Client: What chemical problem does this site on the chi subunit of Nitrosomonas DNA polymerase III pose?

Consultant: It mixes exposed aromatic and aliphatic side chains with acidic and polar ones, mostly on helices and loops. A binder has to cover the greasy parts without stranding polar groups away from water. All structures and outcomes discussed here are unverified predictions, computed rather than measured.

Client: The target is: MTEIYFYSNAADKLRVACRLCEKALSQNARIIVYALNQTTLEKLDKLLWTFQQTSFLPHCFMHDDTALVKSTPIVLSGSVVLENGCTILLNLHEQCPPDFAQFKRVIEVAGQSYADKISARKRYRFYQQAGYVLHHHQLQQH

The starting nanobody is: QVQLVETGGGLVQPGGSLRLSCTASGFTVIYNWMTWYRQAPGKQRELVAVIEGGKGRTNYTDSVRGRFTISRDNTKNMVYLQMNSLKPEDTAVYYCNVVGSSSWGQGTQVTVSS

The two are predicted to dock like this:
């Protein structure tokens, strides 16, 4: 049921996350972006705010006002909590997200650094050995 | 039924000021990202200003930054655009919108002319 989408060779993981959020919005989907590190979420908030001058990516934090979270298609979260209407989980953490199987899609992003490649390969192998459907997309840089 | 009604346009001299109003219905302004766009004759509709749902951070296209101010009144469910130091290049029909909606109002005409 849950399908895993792996995007590899990301030169800038946060800018890739912005593009994936933009794609989700264009499909009228709601997305949770998960990172355990709050600094990562704060950098993403800043980047989403300025990502494109001609359009905006509406977003909020999971800890914001409940009514705002319910009306916002992109939710930045330090925890994996199924929010009503969210079907996509974007993982920016180095480990598989807890409770990821509640989502229809899990999106993984792998950076270019040696450490990122190692951690991403461990997550890929975990999903593969657990029998999930995996879709691999190698990003074209430049 | 998202509905947006723009008012407050008019004829003004260069250097003048106008305040546009947007009355929103079918949704709550404070919980949504709201925008102003404008369309000059023969040109495509372009973004002017945005106000963030919740915190209300704002952003502007470079050509209006420092001259225009987007704001909202959450008790009246309204969005405003205060336009100062108006230039002939600001002549356009102005539209408000909620991000994620393809539904547009009729807009309000702003004409900046001597």
């Amino acid at each position: 049921m849950t399908e895993i989408y792996f995007y590899s060779n990301a030169a800038d993981k946060l800018r890739v996350a912005c593009r994936l959020c933009e794609k989700a919005l264009s499909q009228n989907a709601r997305i949770i972006v998960y990172a355990l590190n709050q600094t990562t979420l704060e950098k993403l908030d800043k980047l989403l705010w300025t990502f494109q001058q001609t359009s905006f990516l509406p977003h909020c934090f999971m800890h914001d006002d409940t009514a705002l979270v319910k009306s916002t298609p992109i939710v930045l979260s330090g925890s994996v909590v199924l929010e009503n209407g969210c079907t996509i989980l974007l993982n920016l953490h180095e480990q598989c997200p807890p409770d990821f199987a509640q989502f229809k899609r899990v999106i993984e992003v792998a950076g270019q650094s040696y450490a990122d490649k190692i951690s991403a390969r461990k997550r890929y192998r975990f999903y593969q050995q657990a029998g999930y459907v995996l879709h691999h997309h190698q990003l074209q840089q430049h | 039924q998202v509905q947006l009604v723009e008012t407050g346009g008019g004829l003004v001299q260069p250097g003048g000021s106008l305040r546009l109003s947007c009355t929103a219905s079918g949704f709550t302004v404070i919980y949504n990202w709201m925008t102003w766009y404008r369309q000059a004759p023969g040109k495509q509709r372009e973004l002017v200003a945005v106000i963030e749902g919740g915190k209300g951070r704002t952003n502007y296209t470079d050509s209006v930054r420092g001259r225009f101010t987007i704001s909202r009144d959450n008790t009246k469910n309204m969005v405003y655009l205060q336009m100062n130091s108006l230039k002939p290049e600001d002549t356009a029909v102005y539209y408000c919108n909620v991000v994620g909606s393809s539904s547009w109002g009729q807009g309000t005409q702003v004409t900046v002319s001597s």

Numbering runs sequentially along each chain, with no antibody scheme, and mutations are always in the binder. At the start, W33 in CDR1 lies against target W49, F56, P58 and H59, and V99 in CDR3 meets target P58. Does W33V with V99L leave predicted binding unchanged?

Consultant: No, it drops sharply, and no reliable complex emerges. Valine probably cannot fill the space of the broad tryptophan ring, though the two mutations cannot be separated.

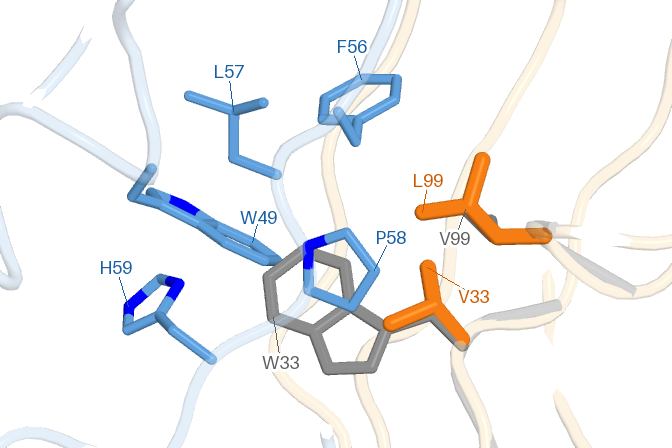
W33V and V99L laid onto the earlier pose near target W49, F56, P58 and H59, with old side chains gray, new ones orange and target residues blue. Each close-up shows one of several predicted models, with close polar atoms joined by dashes; some don't hold up in repeat predictions, and the text doesn't count them.

Client: N32 in CDR1 grazes target S71, and N59 in CDR2 contacts target W49 and F56. How does the N32Q, N59W variant fare?

Consultant: It is predicted to fare better and becomes the running best. Q32 hydrogen-bonds to target S71, while W59 spreads over target W49, Q53, T54, S55 and F56. Binder Y31 loses its backbone bond to S71, but W33 gains one to target T72. Longer reach and a wider ring could both help.

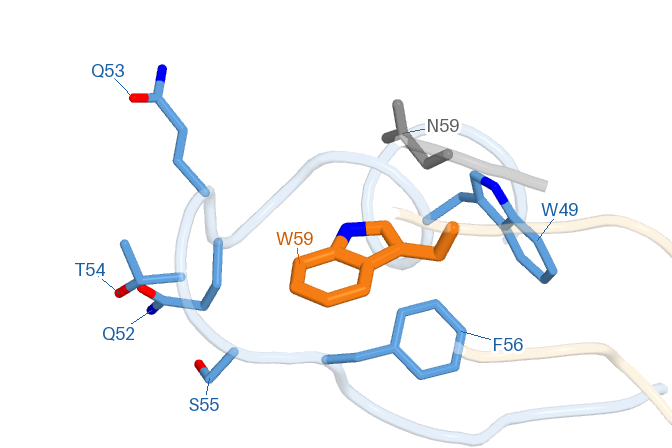
N59W beside target W49 and the Q52 to F56 loop.

Client: Y31 in CDR1 now rests on target D65 and A67. R57 in CDR2 forms a salt bridge with target D45 and leans on W49. Is Y31N with R57Y predicted to bind more strongly?

Consultant: No, it appears far weaker, with no dependable pose. An aromatic contact and a charge pair go together, so either loss could matter.

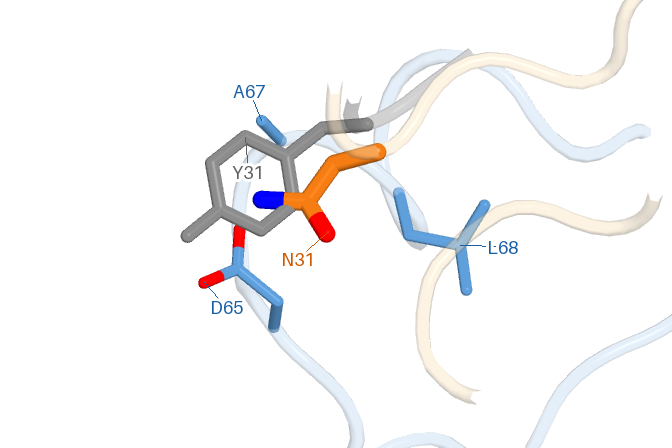
Y31N laid onto the earlier pose near target D65, A67 and L68.

Client: Does R57M alone, at that contact with target D45 and W49, improve binding?

Consultant: No, predicted binding is much worse. Methionine still touches W49 but cannot pair with D45, and binder Q32 loses its bond to target S71. A nonpolar group may be a poor neighbor for the acid.

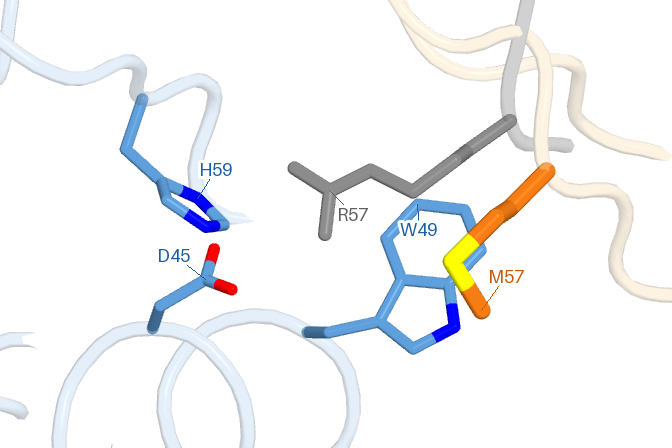
R57M near target D45, W49 and H59.

Client: Y31 contacts target D65 and A67, and G53 in CDR2 just brushes target L68. Does Y31W with G53H leave binding unchanged?

Consultant: No, predicted binding falls steeply, and the model finds no convincing arrangement. Both mutations add bulk to the same region. Crowding is plausible, but this pair cannot show which is responsible.

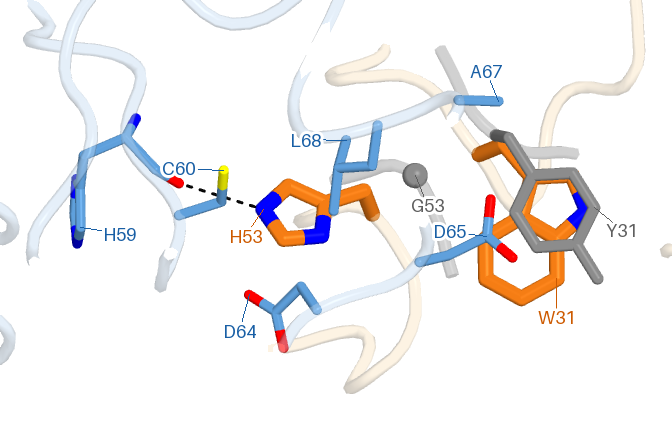
Y31W and G53H near target D64, D65, A67 and L68.

Client: How does R57A, in place of the arginine against target D45 and W49, compare with the running best?

Consultant: It fares far worse in the prediction. Alanine keeps some contact with W49, but the salt bridge goes and CDR1 shifts much as it does with methionine. Two nonpolar residues of different sizes suggest that polarity matters here.

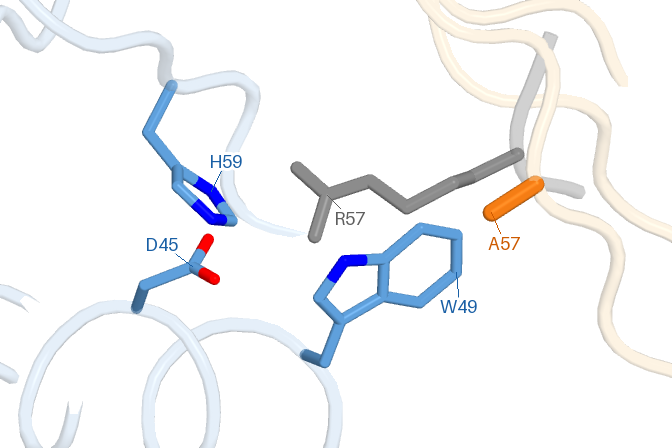
R57A near target D45, W49 and H59.

Client: G53 only skims target L68. Is G53F predicted to bind more strongly?

Consultant: No, it appears much weaker, and no pose is trustworthy. A nearby leucine does not guarantee room for a ring. The loop may need glycine's small size or its backbone freedom.

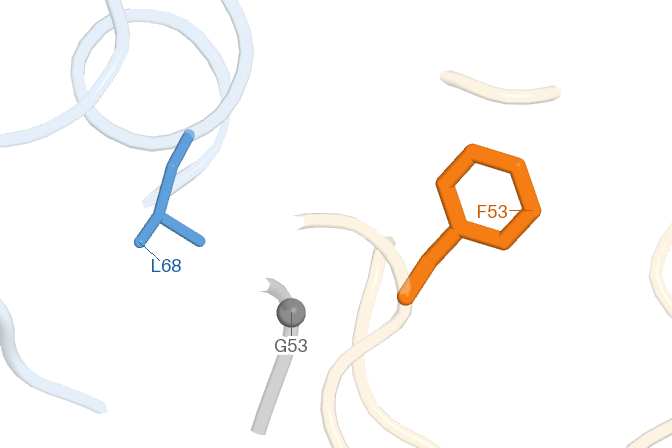
G53F beside target L68.

Client: In CDR2, V50 touches target F56 and E52 touches target W49. Does V50A with E52V help?

Consultant: No, computed binding is far worse, without a credible complex. Alanine offers F56 less surface, and valine replaces a long charged side chain with a short branched one. Either could unsettle the fit.

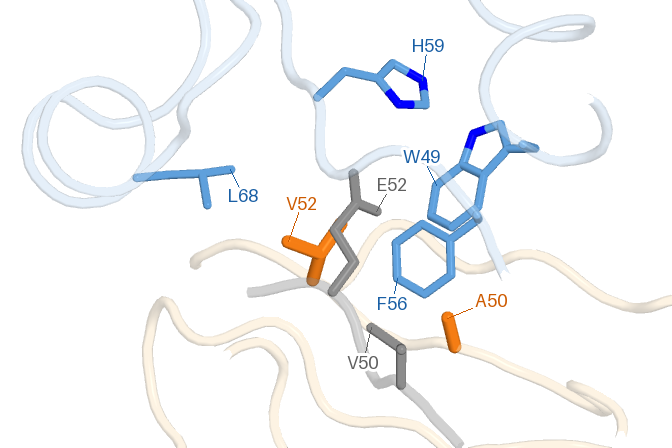
V50A and E52V near target W49, F56, H59 and L68.

Client: W33 contacts target W49, F56, P58, H59 and L68 and hydrogen-bonds to T72. The backbone of T58, in CDR2, bonds to target W49. Does W33S with T58W leave binding unchanged?

Consultant: No, the prediction is far poorer and settles on no reliable pose. Shrinking W33 again accompanies a collapse, which suggests its ring anchors the interface, though T58W may contribute.

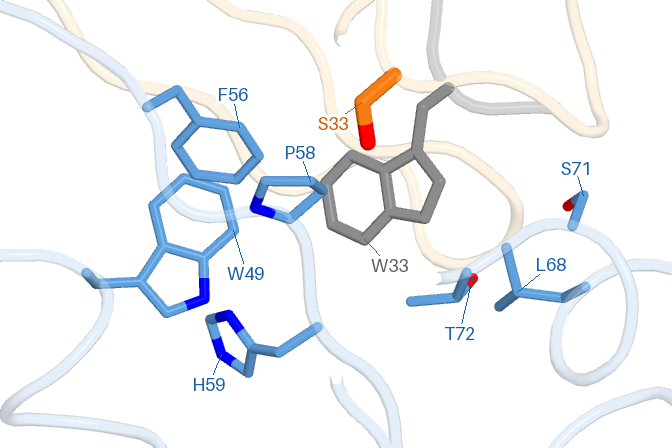
W33S among target W49, F56, P58, H59, L68 and T72.

Client: How does G53S fare, given the glycine's faint contact with target L68?

Consultant: It is predicted to fare worse. Serine barely reaches L68 either, while binder Y31, Q32 and W33 lose contacts with target D65, S71 and L68, respectively. Even a small side chain here seems to disturb CDR1.

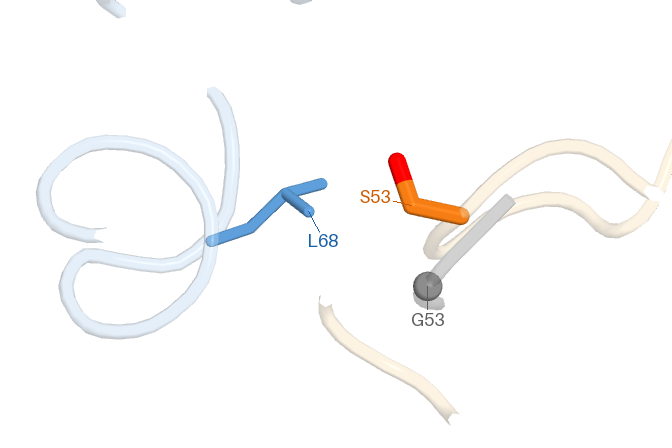
G53S beside target L68.

Client: V99 sits against target P58. Is V99I predicted to bind more strongly?

Consultant: Yes, it appears stronger and becomes the running best. Isoleucine meets the same proline, and binder L47 loses contact with target F56, so the contacts do not explain the gain. The extra carbon may fill the space more snugly.

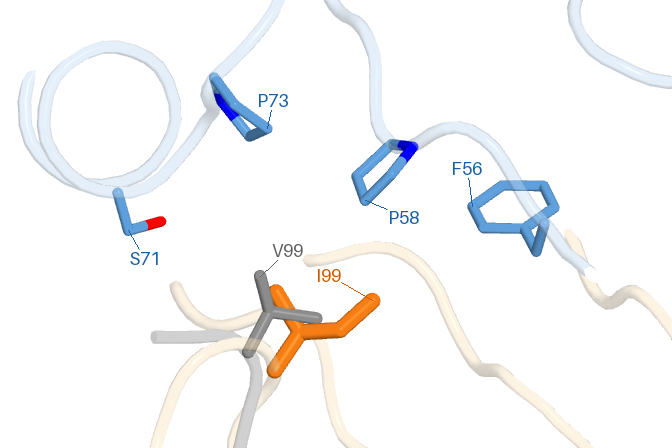
V99I near target F56, P58, S71 and P73.

Client: V50 contacts target F56, and R57 pairs with target D45 while touching W49. Does V50P with R57E improve binding?

Consultant: No, modelled binding is far worse, and the placement is unreliable. Glutamate would put a negative charge beside D45, and proline may strain the binder's strand. Their shares are unknown.

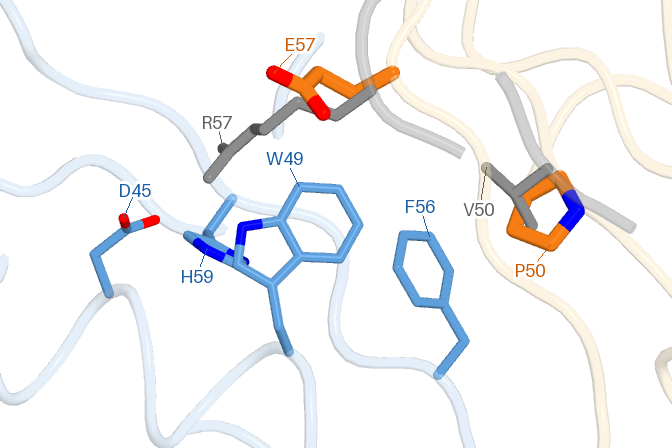
V50P and R57E near target D45, W49, F56 and H59.

Client: Y31 lies on target D65 and A67, and I99 on target P58. Does Y31W with I99Y leave binding unchanged?

Consultant: No, predicted binding goes up, making this the running best. W31 covers target D65, A67 and L68, and its backbone bonds to S71. Y99 spans target P58 and P73, and binder L47 regains F56. Rings suit prolines and other nonpolar surfaces, so both mutations may help. The result also points to G53H as the likelier trouble in the earlier pairing with Y31W.

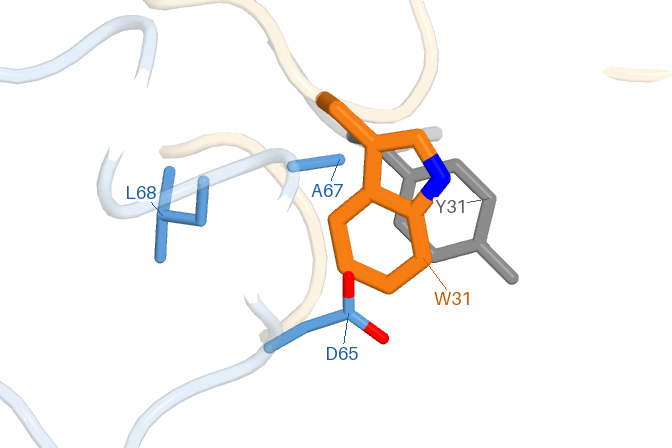
Y31W near target D65, A67 and L68.

Client: R57 still pairs with target D45 and leans on W49. How does R57N compare?

Consultant: It fares about equally in the prediction, so R57 stays. Asparagine keeps the W49 contact without a salt bridge, and binder E52 now settles against W49 too. The charge pair therefore looks dispensable in this design. A polar residue may suffice, or W31 and Y99 may cushion a loss that the methionine and alanine variants could not absorb.

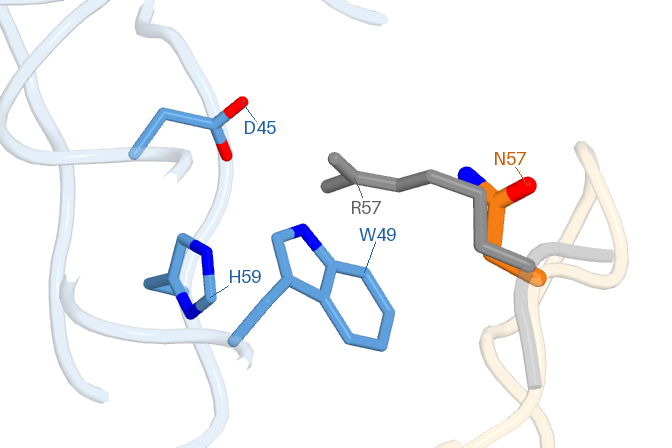
R57N near target D45, W49 and H59.

Client: Is V50P alone, replacing the valine against target F56, predicted to bind more strongly?

Consultant: No, it appears weaker. Proline still touches F56, but binder W59 loses target S55 and F56, and binder T61 loses its hydrogen bond to the backbone of target Q53. The rigid ring probably displaces neighbors that grip this loop.

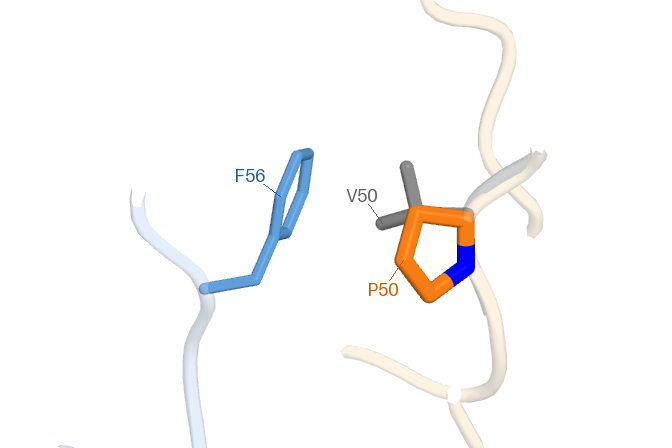
V50P beside target F56.

Client: W31 contacts target D65, A67 and L68, with a backbone bond to S71. W59 covers target W49 and Q53 through F56. Does W31T with W59V improve binding?

Consultant: No, it is predicted to bind much worse. T31 keeps only target A67, V59 keeps only target W49, and binder W33 loses target L68 and T72. Short branched side chains apparently cannot replace the rings' coverage, though neither mutation is isolated.

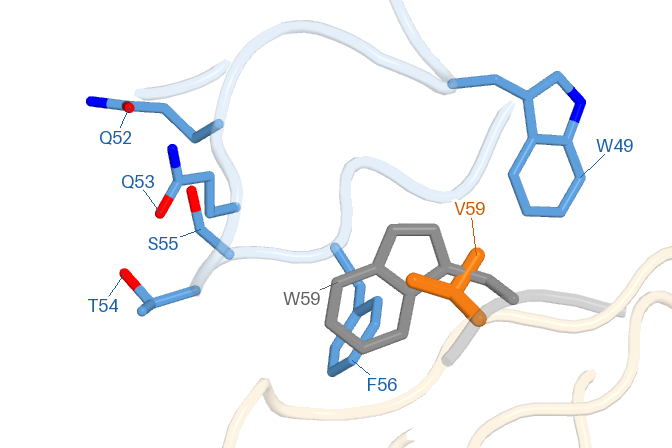
W59V beside target W49 and the Q52 to F56 loop.

Client: T58 hydrogen-bonds to target W49 through its backbone. Does T58R leave binding unchanged?

Consultant: Yes, predicted binding is roughly level, and T58 stays. R58 only grazes W49, and the bond is no longer seen. That bond seems to matter little, and this position may tolerate different side chains.

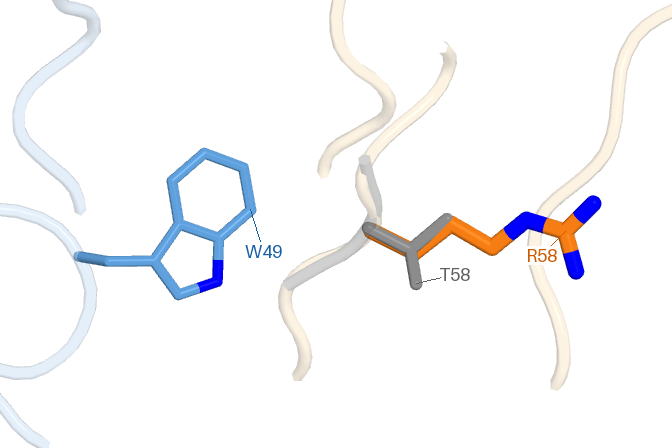
T58R beside target W49.

Client: E52 lightly touches target W49, H59 and L68, while W59 covers target W49 and Q53 through F56. How does E52R with W59I fare?

Consultant: It is predicted to fare far worse. R52 rests on target W49 and L68, but I59 retains only W49. Binder T61 and D62 let go of target Q53, and binder K55 loses its salt bridge to target D64. Losing the ring's hold on the loop is a likely cause, though the charge reversal could also hurt.

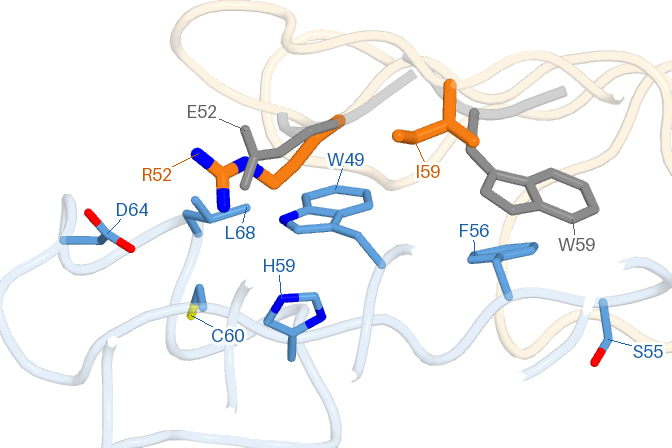
E52R and W59I near target W49, S55, F56, H59, D64 and L68.

Client: Which design comes out best overall?

Consultant: The one carrying Y31W, N32Q, N59W and V99Y, the last reached by way of isoleucine. It is predicted to bind far better than the start, with a confidently modelled interface.

Its sequence is: QVQLVETGGGLVQPGGSLRLSCTASGFTVIWQWMTWYRQAPGKQRELVAVIEGGKGRTWYTDSVRGRFTISRDNTKNMVYLQMNSLKPEDTAVYYCNVYGSSSWGQGTQVTVSS

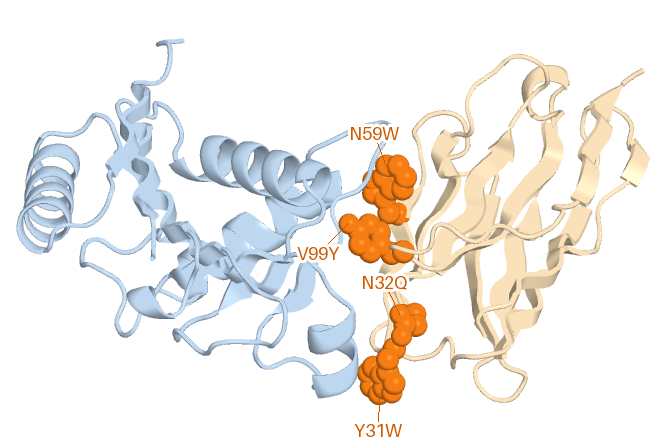
The whole final complex, with the target pale blue, the binder pale orange and side chains that differ from the start as orange spheres.

Client: What does this target want from a binder?

Consultant: The predictions favor broad aromatic coverage. Binder W33 lies centrally against target W49, F56, P58 and H59 and hydrogen-bonds to T72. Binder W59 covers target W49 and the Q53 to F56 loop, W31 covers target D65, A67 and L68, and Y99 spans target P58 and P73. These rings are mostly examined in paired mutations, so their individual worth is uncertain.

Around them, the predictions favor valine at binder position 50 against target F56, glycine at 53, and a polar residue at 57 near target D45, where arginine and asparagine perform similarly in the improved design. Binder K55 pairs with target D64 and T61 bonds to target Q53, though neither is mutated. The predictions argue against shrinking the tryptophans, adding a side chain at 53, placing proline at 50, or putting a nonpolar, and probably an acidic, residue at 57.